The target is an HTH luxR-type domain-containing protein from Pseudomonadota.

Target sequence: MEATVETAPAGGPVSPLVQLTPTQMKVLRGVHSGQLNKQIAYELGIAEATVKAHMTALMRKLNVRNRTQVAIAAQALQI

Starting antibody Fv (heavy chain H:, light chain L:, target residues unprefixed, each chain numbered sequentially): VH: QVQLVQSGAEVKKPGASVKVSCKAFGYTFTDHSIHWVRQAPGQGLEWVGWIIPKNGKTNYAQKFQGRVTMTRDTSISTAYMELSRLRSDDTAVYYCARGGYERAGFDIWGQGTMVTVSS VL: DIQMTQSPSSVSASVGDRVTIACRASESVVDVLNWYQQRPGKAPQLLIYAADNLQSGVPSRFSGSGSGTDFTLTINSLQPEDFATYYCQQNFDPPSTFGGGTKLEIK

Co-folded model of the target and the binder:
Amino acid sequence: MEATVETAPAGGPVSPLVQLTPTQMKVLRGVHSGQLNKQIAYELGIAEATVKAHMTALMRKLNVRNRTQVAIAAQALQI
Amino acid sequence: QVQLVQSGAEVKKPGASVKVSCKAFGYTFTDHSIHWVRQAPGQGLEWVGWIIPKNGKTNYAQKFQGRVTMTRDTSISTAYMELSRLRSDDTAVYYCARGGYERAGFDIWGQGTMVTVSS
Amino acid sequence: DIQMTQSPSSVSASVGDRVTIACRASESVVDVLNWYQQRPGKAPQLLIYAADNLQSGVPSRFSGSGSGTDFTLTINSLQPEDFATYYCQQNFDPPSTFGGGTKLEIK
Repeated sequence: MEATVETAPAGGPVSPLVQLTPTQMKVLRGVHSGQLNKQIAYELGIAEATVKAHMTALMRKLNVRNRTQVAIAAQALQI
Repeated sequence: QVQLVQSGAEVKKPGASVKVSCKAFGYTFTDHSIHWVRQAPGQGLEWVGWIIPKNGKTNYAQKFQGRVTMTRDTSISTAYMELSRLRSDDTAVYYCARGGYERAGFDIWGQGTMVTVSS
Repeated sequence: DIQMTQSPSSVSASVGDRVTIACRASESVVDVLNWYQQRPGKAPQLLIYAADNLQSGVPSRFSGSGSGTDFTLTINSLQPEDFATYYCQQNFDPPSTFGGGTKLEIK
């Protein structure tokens, strides 16, 4: 958890949460709550493989590299 | 051996409701989602919604919100779709299909239930 | 909603031909793209799941490829039993949506 994240240029109004789909927001909230991918899949009525696909898309939009960084980003964004 | 068996064809008048059943055989009913998909004569496939049999949660396509109700009875491994305030453009074959939590895709489909809405 | 566009809408081909069907999503679905075959009067049957995985029992002449927004179903060495309508489906984000279908006619 010591990777340095390079910030976007100052003055941008871009919020990473604005770019998330409703499904990706639900996945993010599940990760933040500590749910397993299997539990998230069950709640959303989709396959676990599909949750992993959303995690990939979510990590790109949040500019993070792993699930731990997703959880940290979720906490920082106060979701 | 794994199969979904649906109730028989229905003829309804505009304004009526229809309830289609879908009984699961050969697998643990509560281990998979059930999706409903319809197909108007000569047309493509349209997703109606899903139900999670274990807890009864549902998700409906916006087009059907307020007119569709999906339920299940886990004691007899059966899912139901009820569509109300029927109109002629609801004429279609209605399919139930099994979704998975391990694999994407609907790997088992019921035989379909023709619902005809006519005066 | 994610819109799925399939092309061509129909194709006529001979036994032994190679046929390619395209499917495009209006936004990325990653690899959560499935292909179905529907013979006249029958329910759809799953052919390919997750873009390129062949469902059990499906002949190896069927294959899928693509990711993101552009996907392809290929049938090598077309057989008489392959005349049917083919649908792509995204199940990445609800509502799940299908392409408009491709009717394959055997000459």

Nothing here has been measured: all structures and effects on binding are a model's predictions.

Q: L:F92, in CDR-L3, rests against the target's helical residues A53 and H54, and its backbone hydrogen-bonds to H54. What does L:F92S do?

A: Predicted affinity falls, so the start remains the working design. The model cannot place the variant reliably, but serine is probably too small to cover the surface the ring occupies.

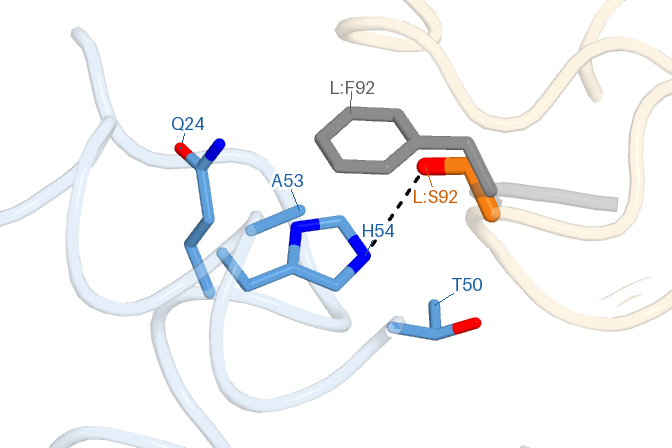
L:F92S is shown near T50, A53 and H54, with the old side chain gray, the new one orange and target residues blue. Throughout, dashed lines are the polar contacts of just the one model drawn; the description keeps to bonds found in a majority of the models.

Q: H:R103, in CDR-H3, only grazes A47, while L:D93, in CDR-L3, hydrogen-bonds to T23 and leans on H54. How does H:R103L + L:D93S fare?

A: It ranks far lower and is dropped. No dependable structure emerges. Serine may be a poor substitute for an acid beside T23, though either swap could be responsible.

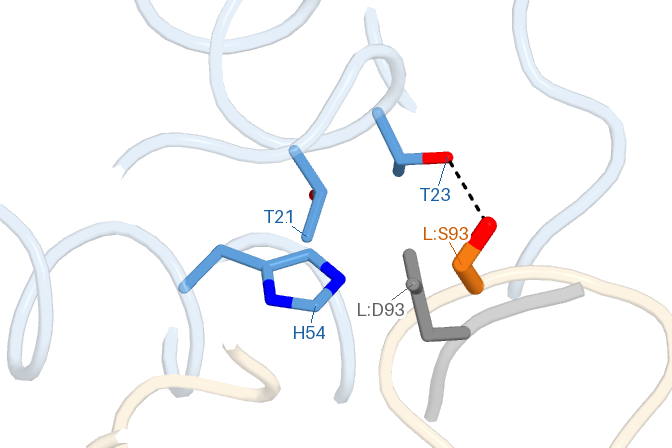
L:D93S is shown with T21, T23 and H54.

Q: H:S33, in CDR-H1, brushes the target's loop residue G45, and H:I52, in CDR-H2, lies against Y42 and G45. What follows from H:S33R + H:I52L?

A: By the model, this pair is less likely to bind, and the working design stands. Its placement is uncertain. A long arginine might crowd the loop, but its effect cannot be separated from the leucine's.

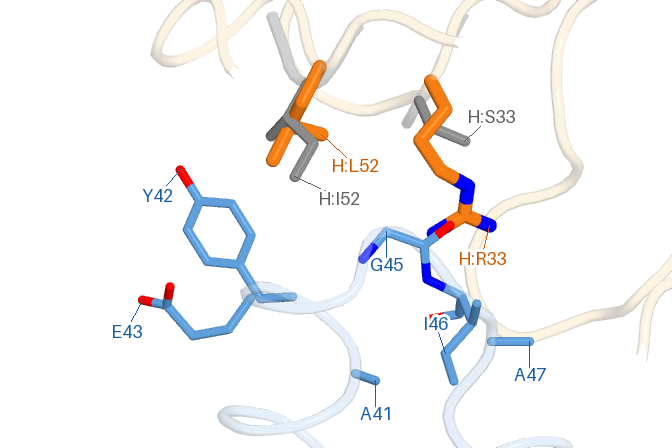
H:S33R + H:I52L appears beside Y42, E43 and G45.

Q: L:V30, in CDR-L1, sits against A53. What happens when L:V30I adds one carbon?

A: Predicted affinity rises, and the swap enters the working design. Isoleucine keeps A53 and reaches T56 and A57, a turn further along the helix. This broader nonpolar contact seems to outweigh the packing lost between H:I52 and Y42, H:Y101 and G45, and L:V32 and T50.

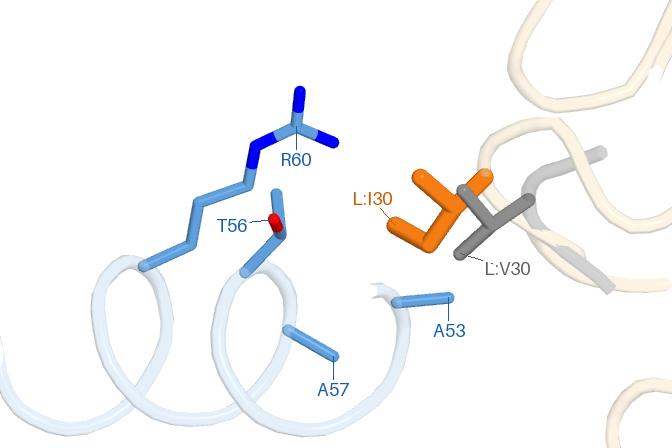
L:V30I is shown with A53, T56, A57 and R60.

Q: In CDR-L3, L:N91 skims T50, while L:D93 bonds to T23 and contacts H54. Each grows by one carbon in L:N91Q + L:D93E. What is the result?

A: The ranking is about level, so neither swap is kept. Glutamine still only skims T50. Glutamate leaves H54 to pack against and hydrogen-bond with T21 and T23, including the T23 backbone. H:Y101 regains G45 and L:V32 regains T50, while L:I30 loses T56. The contacts do not explain why the added bonds bring no net gain.

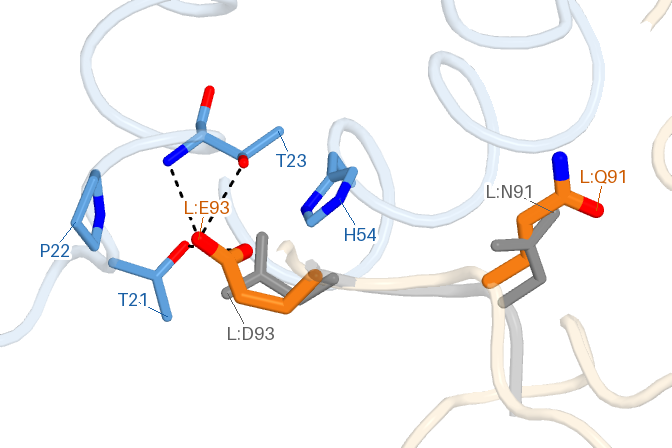
L:N91Q + L:D93E is drawn with T21, T23 and H54.

Q: H:W50, in CDR-H2, covers L44 and G45, and L:D31, in CDR-L1, scarcely reaches A53. Where does H:W50A + L:D31T rank?

A: It is inferior by the score and is set aside. Neither new residue holds a stable contact with the target. Removing the broad tryptophan ring from the end of a helix is the likelier cost, although this round does not isolate it.

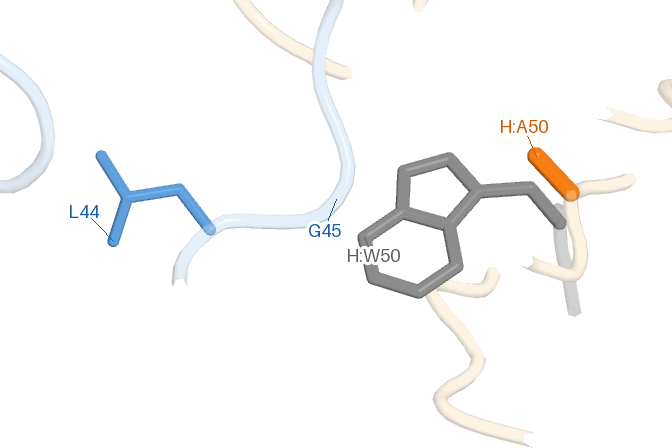
H:W50A is shown with L44 and G45.

Q: H:E102, in CDR-H3, shares a backbone-to-backbone hydrogen bond with A49, and L:D31 grazes A53. What does H:E102H + L:D31T do?

A: Predicted affinity falls sharply, and the working design is unchanged. There is no trustworthy pose to inspect. Histidine could in principle make the same backbone bond, so an altered loop shape or the removal of two negative charges may be involved.

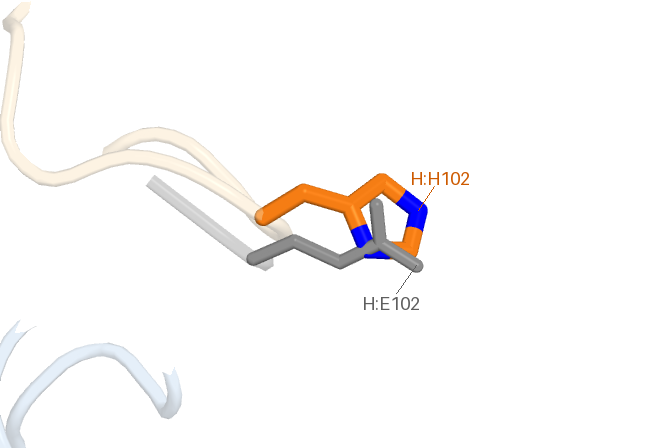
H:E102H is shown with no target residue near enough to draw.

Q: H:I52 now rests on G45, and L:I30 spans A53, T56 and A57. How does H:I52L + L:I30S compare?

A: The pair ranks lower and is discarded. Leucine shifts to Y42 and E43, the backbones of H:T30 and H:K54 bond to Y42, and L:V32 regains T50. Serine, however, hardly reaches A53, and L:D93 loses H54. Lost helix packing is a plausible cause, consistent with isoleucine outranking valine there, but the leucine may contribute.

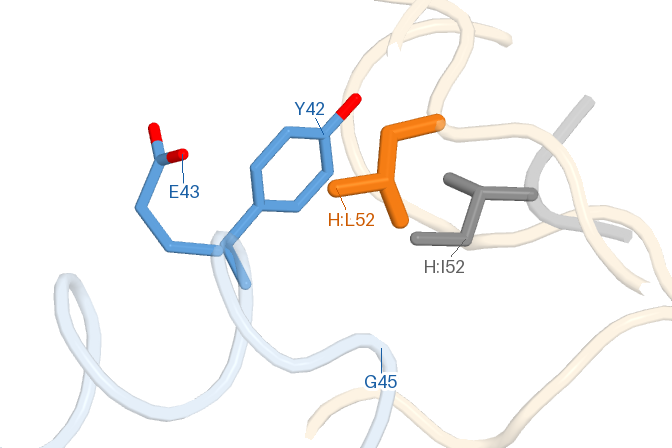
H:I52L appears with Y42, E43 and G45.

Q: H:N55, in CDR-H2, brushes Y42, while L:F92 covers A53 and H54. What comes of H:N55D + L:F92V?

A: The model finds it much less likely to bind, so neither swap stays. Aspartate packs against and hydrogen-bonds to Y42. Valine keeps both the packing and the backbone bond at H54 but gives up A53. Elsewhere, H:W50 bonds to the G45 backbone, L:I30 trades T56 for H54, H:I52 leaves G45, and H:E102 loses its bond to A49. As with serine at L:92, the missing ring may matter, here perhaps by letting the whole interface shift.

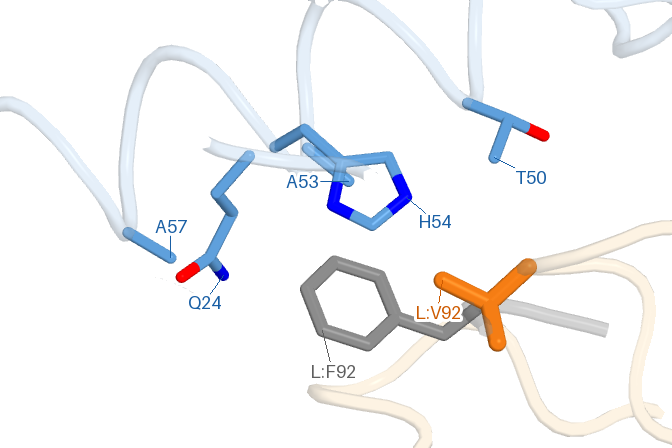
L:F92V is shown with T50, A53, H54 and A57.

Q: H:R103 lightly touches A47 and A49, and L:D93 bonds to T23 and leans on H54. What about H:R103Y + L:D93E?

A: This variant is superior by the score and becomes the working design. Tyrosine settles against A49, and glutamate again packs and hydrogen-bonds at T21 and T23, including the T23 backbone. Since L:D93E gives no net gain alongside L:N91Q, either the tyrosine helps here or the glutamine masks a benefit there.

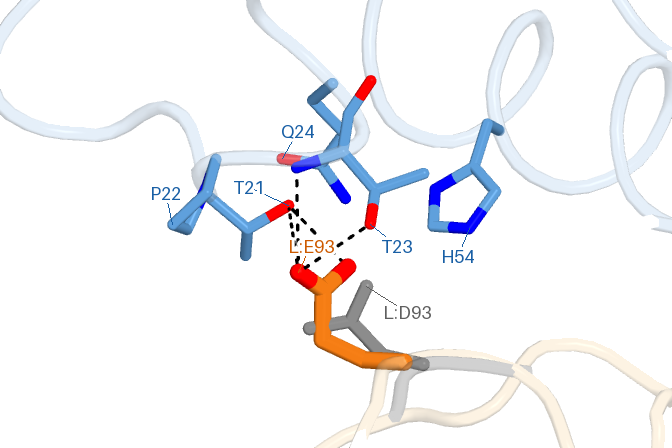
L:D93E is drawn with T21, P22, T23 and H54.

Q: H:Y101, in CDR-H3, pairs its backbone with that of E48, and L:F92 still covers A53 and H54. How does H:Y101H + L:F92N fare?

A: It ranks far below the working design, which stays. The model settles on no reliable complex. Replacing two large rings with smaller, more polar groups probably costs packing, in line with the other swaps at L:92.

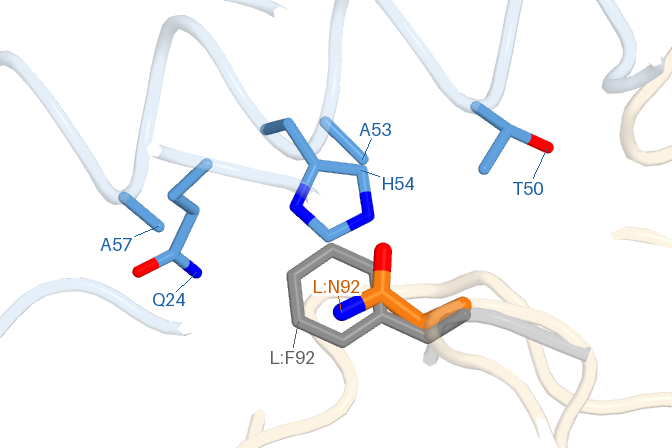
L:F92N, overlaid on the working design's pose, is shown with T50, A53 and H54.

Q: H:S33 now has no lasting contact with the target, and L:N91 skims T50. What does H:S33V + L:N91P do?

A: Predicted affinity rises, and both swaps carry forward. Valine packs against G45, proline still only skims T50, and L:V32 regains its hold on T50. A compact nonpolar group may suit the surface that glycine leaves open, where arginine might be too long. Proline may also steady CDR-L3.

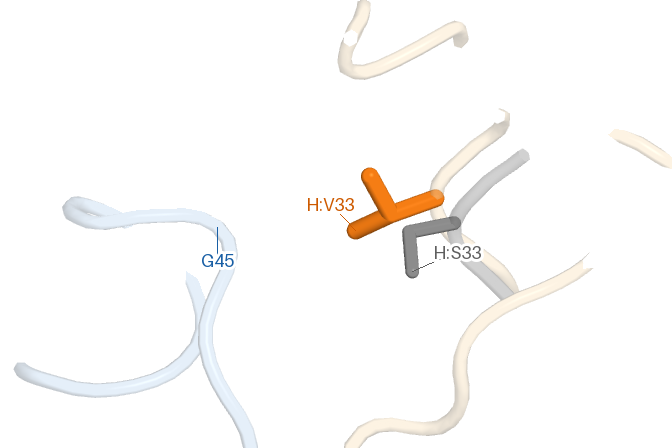
H:S33V is shown beside G45.

Q: In CDR-H3, H:G100 grazes A47, and H:A104 grazes A47 and T50. Where does H:G100S + H:A104P rank?

A: It ranks higher and takes over as the working design. Serine lightly touches I46 and A47, proline does the same at A47, A49 and T50, and H:Y103 loses its packing against A49. These contacts do not account for the gain. Both swaps restrict backbone motion, so they may hold the loop nearer its bound shape.

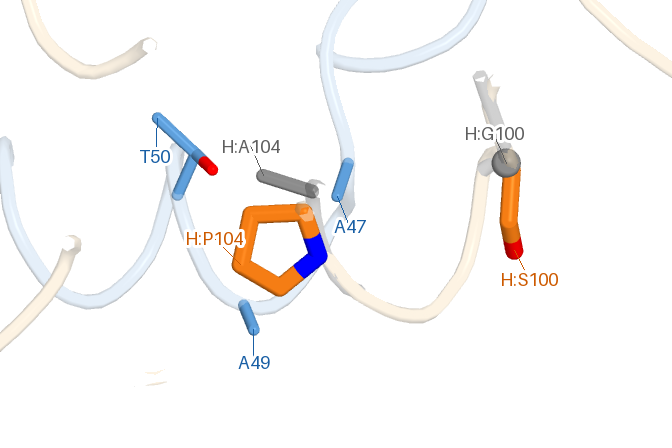
H:G100S + H:A104P appears with A47, A49 and T50.

Q: H:S100 brushes I46 and A47, while H:Y101 now lies across A41, Y42 and G45 and keeps its backbone bond to E48. What follows from H:S100I + H:Y101D?

A: Binding becomes less likely, by the model, and the pair is dropped. Isoleucine only brushes A47. Aspartate retains the E48 bond but none of the ring's packing. H:I52 gains contact with Y42, H:N55 bonds to it, and H:Y103 returns to A49. These gains may be too little to offset a lost ring and a new negative charge near E48.

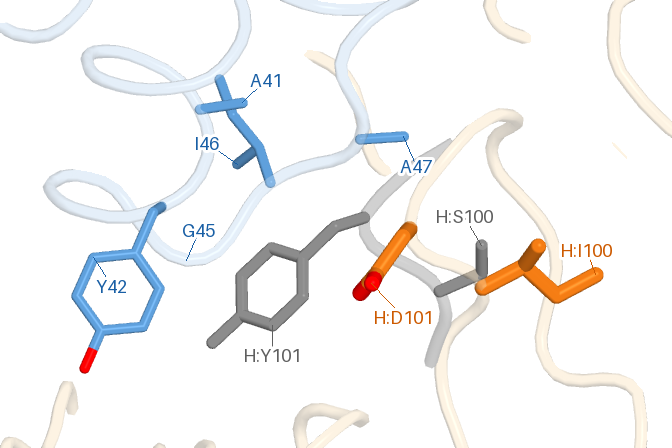
H:S100I + H:Y101D is shown with A41, Y42, G45 and A47.

Q: L:V32, in CDR-L1, rests against T50. What does the longer, polar side chain of L:V32Q do?

A: Predicted affinity is about unchanged, and valine stays. Glutamine hydrogen-bonds to T50 and packs against T50 and A53. The new bond may simply repay the cost of taking a flexible amide out of water.

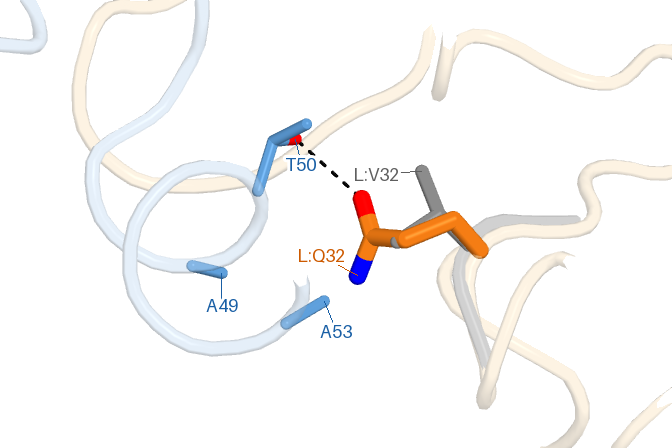
L:V32Q is drawn with A49, T50 and A53.

The best design of the series carries H:S33V + H:G100S + H:R103Y + H:A104P + L:V30I + L:N91P + L:D93E. It ranks far higher than the start, and its interface is predicted with confidence.

Its sequence: VH: QVQLVQSGAEVKKPGASVKVSCKAFGYTFTDHVIHWVRQAPGQGLEWVGWIIPKNGKTNYAQKFQGRVTMTRDTSISTAYMELSRLRSDDTAVYYCARGSYEYPGFDIWGQGTMVTVSS VL: DIQMTQSPSSVSASVGDRVTIACRASESVIDVLNWYQQRPGKAPQLLIYAADNLQSGVPSRFSGSGSGTDFTLTINSLQPEDFATYYCQQPFEPPSTFGGGTKLEIK

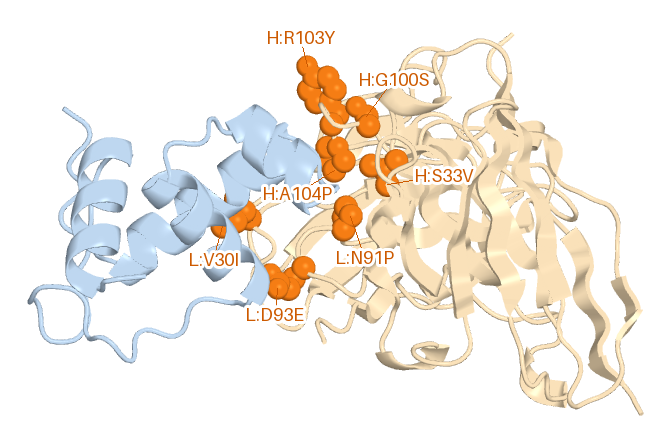
The whole final complex is shown with the target pale blue, the binder pale orange and the side chains that differ from the start as orange spheres.

Against this target, the predictions favor aromatic and nonpolar cover over two patches. Around A41 to G45, that means rings at H:W50 and H:Y101, supported by the branched H:V33 and H:I52. Along the helix from T50 to A57, it means a ring at L:F92, either valine or glutamine at L:32, and the reach of L:I30, the only gain traced to a single swap.

Hydrogen bonds complete the modelled interface. An acid at L:93 meets T23, with glutamate also reaching T21. H:K57 bonds to the E43 backbone, and the backbones of H:Y101 and H:E102 pair with those of E48 and A49. H:S100, H:Y103, H:P104 and L:P91 each arrive in a favored pair, the serine and prolines perhaps by stiffening their loops.

The predictions disfavor shrinking L:F92. On the evidence of paired swaps only, they also disfavor smaller residues at H:W50 or H:Y101, serine at L:30 or L:93, arginine at H:33 and histidine at H:102. Extra hydrogen bonds do not reliably raise predicted affinity, especially when packing is given up in the same round.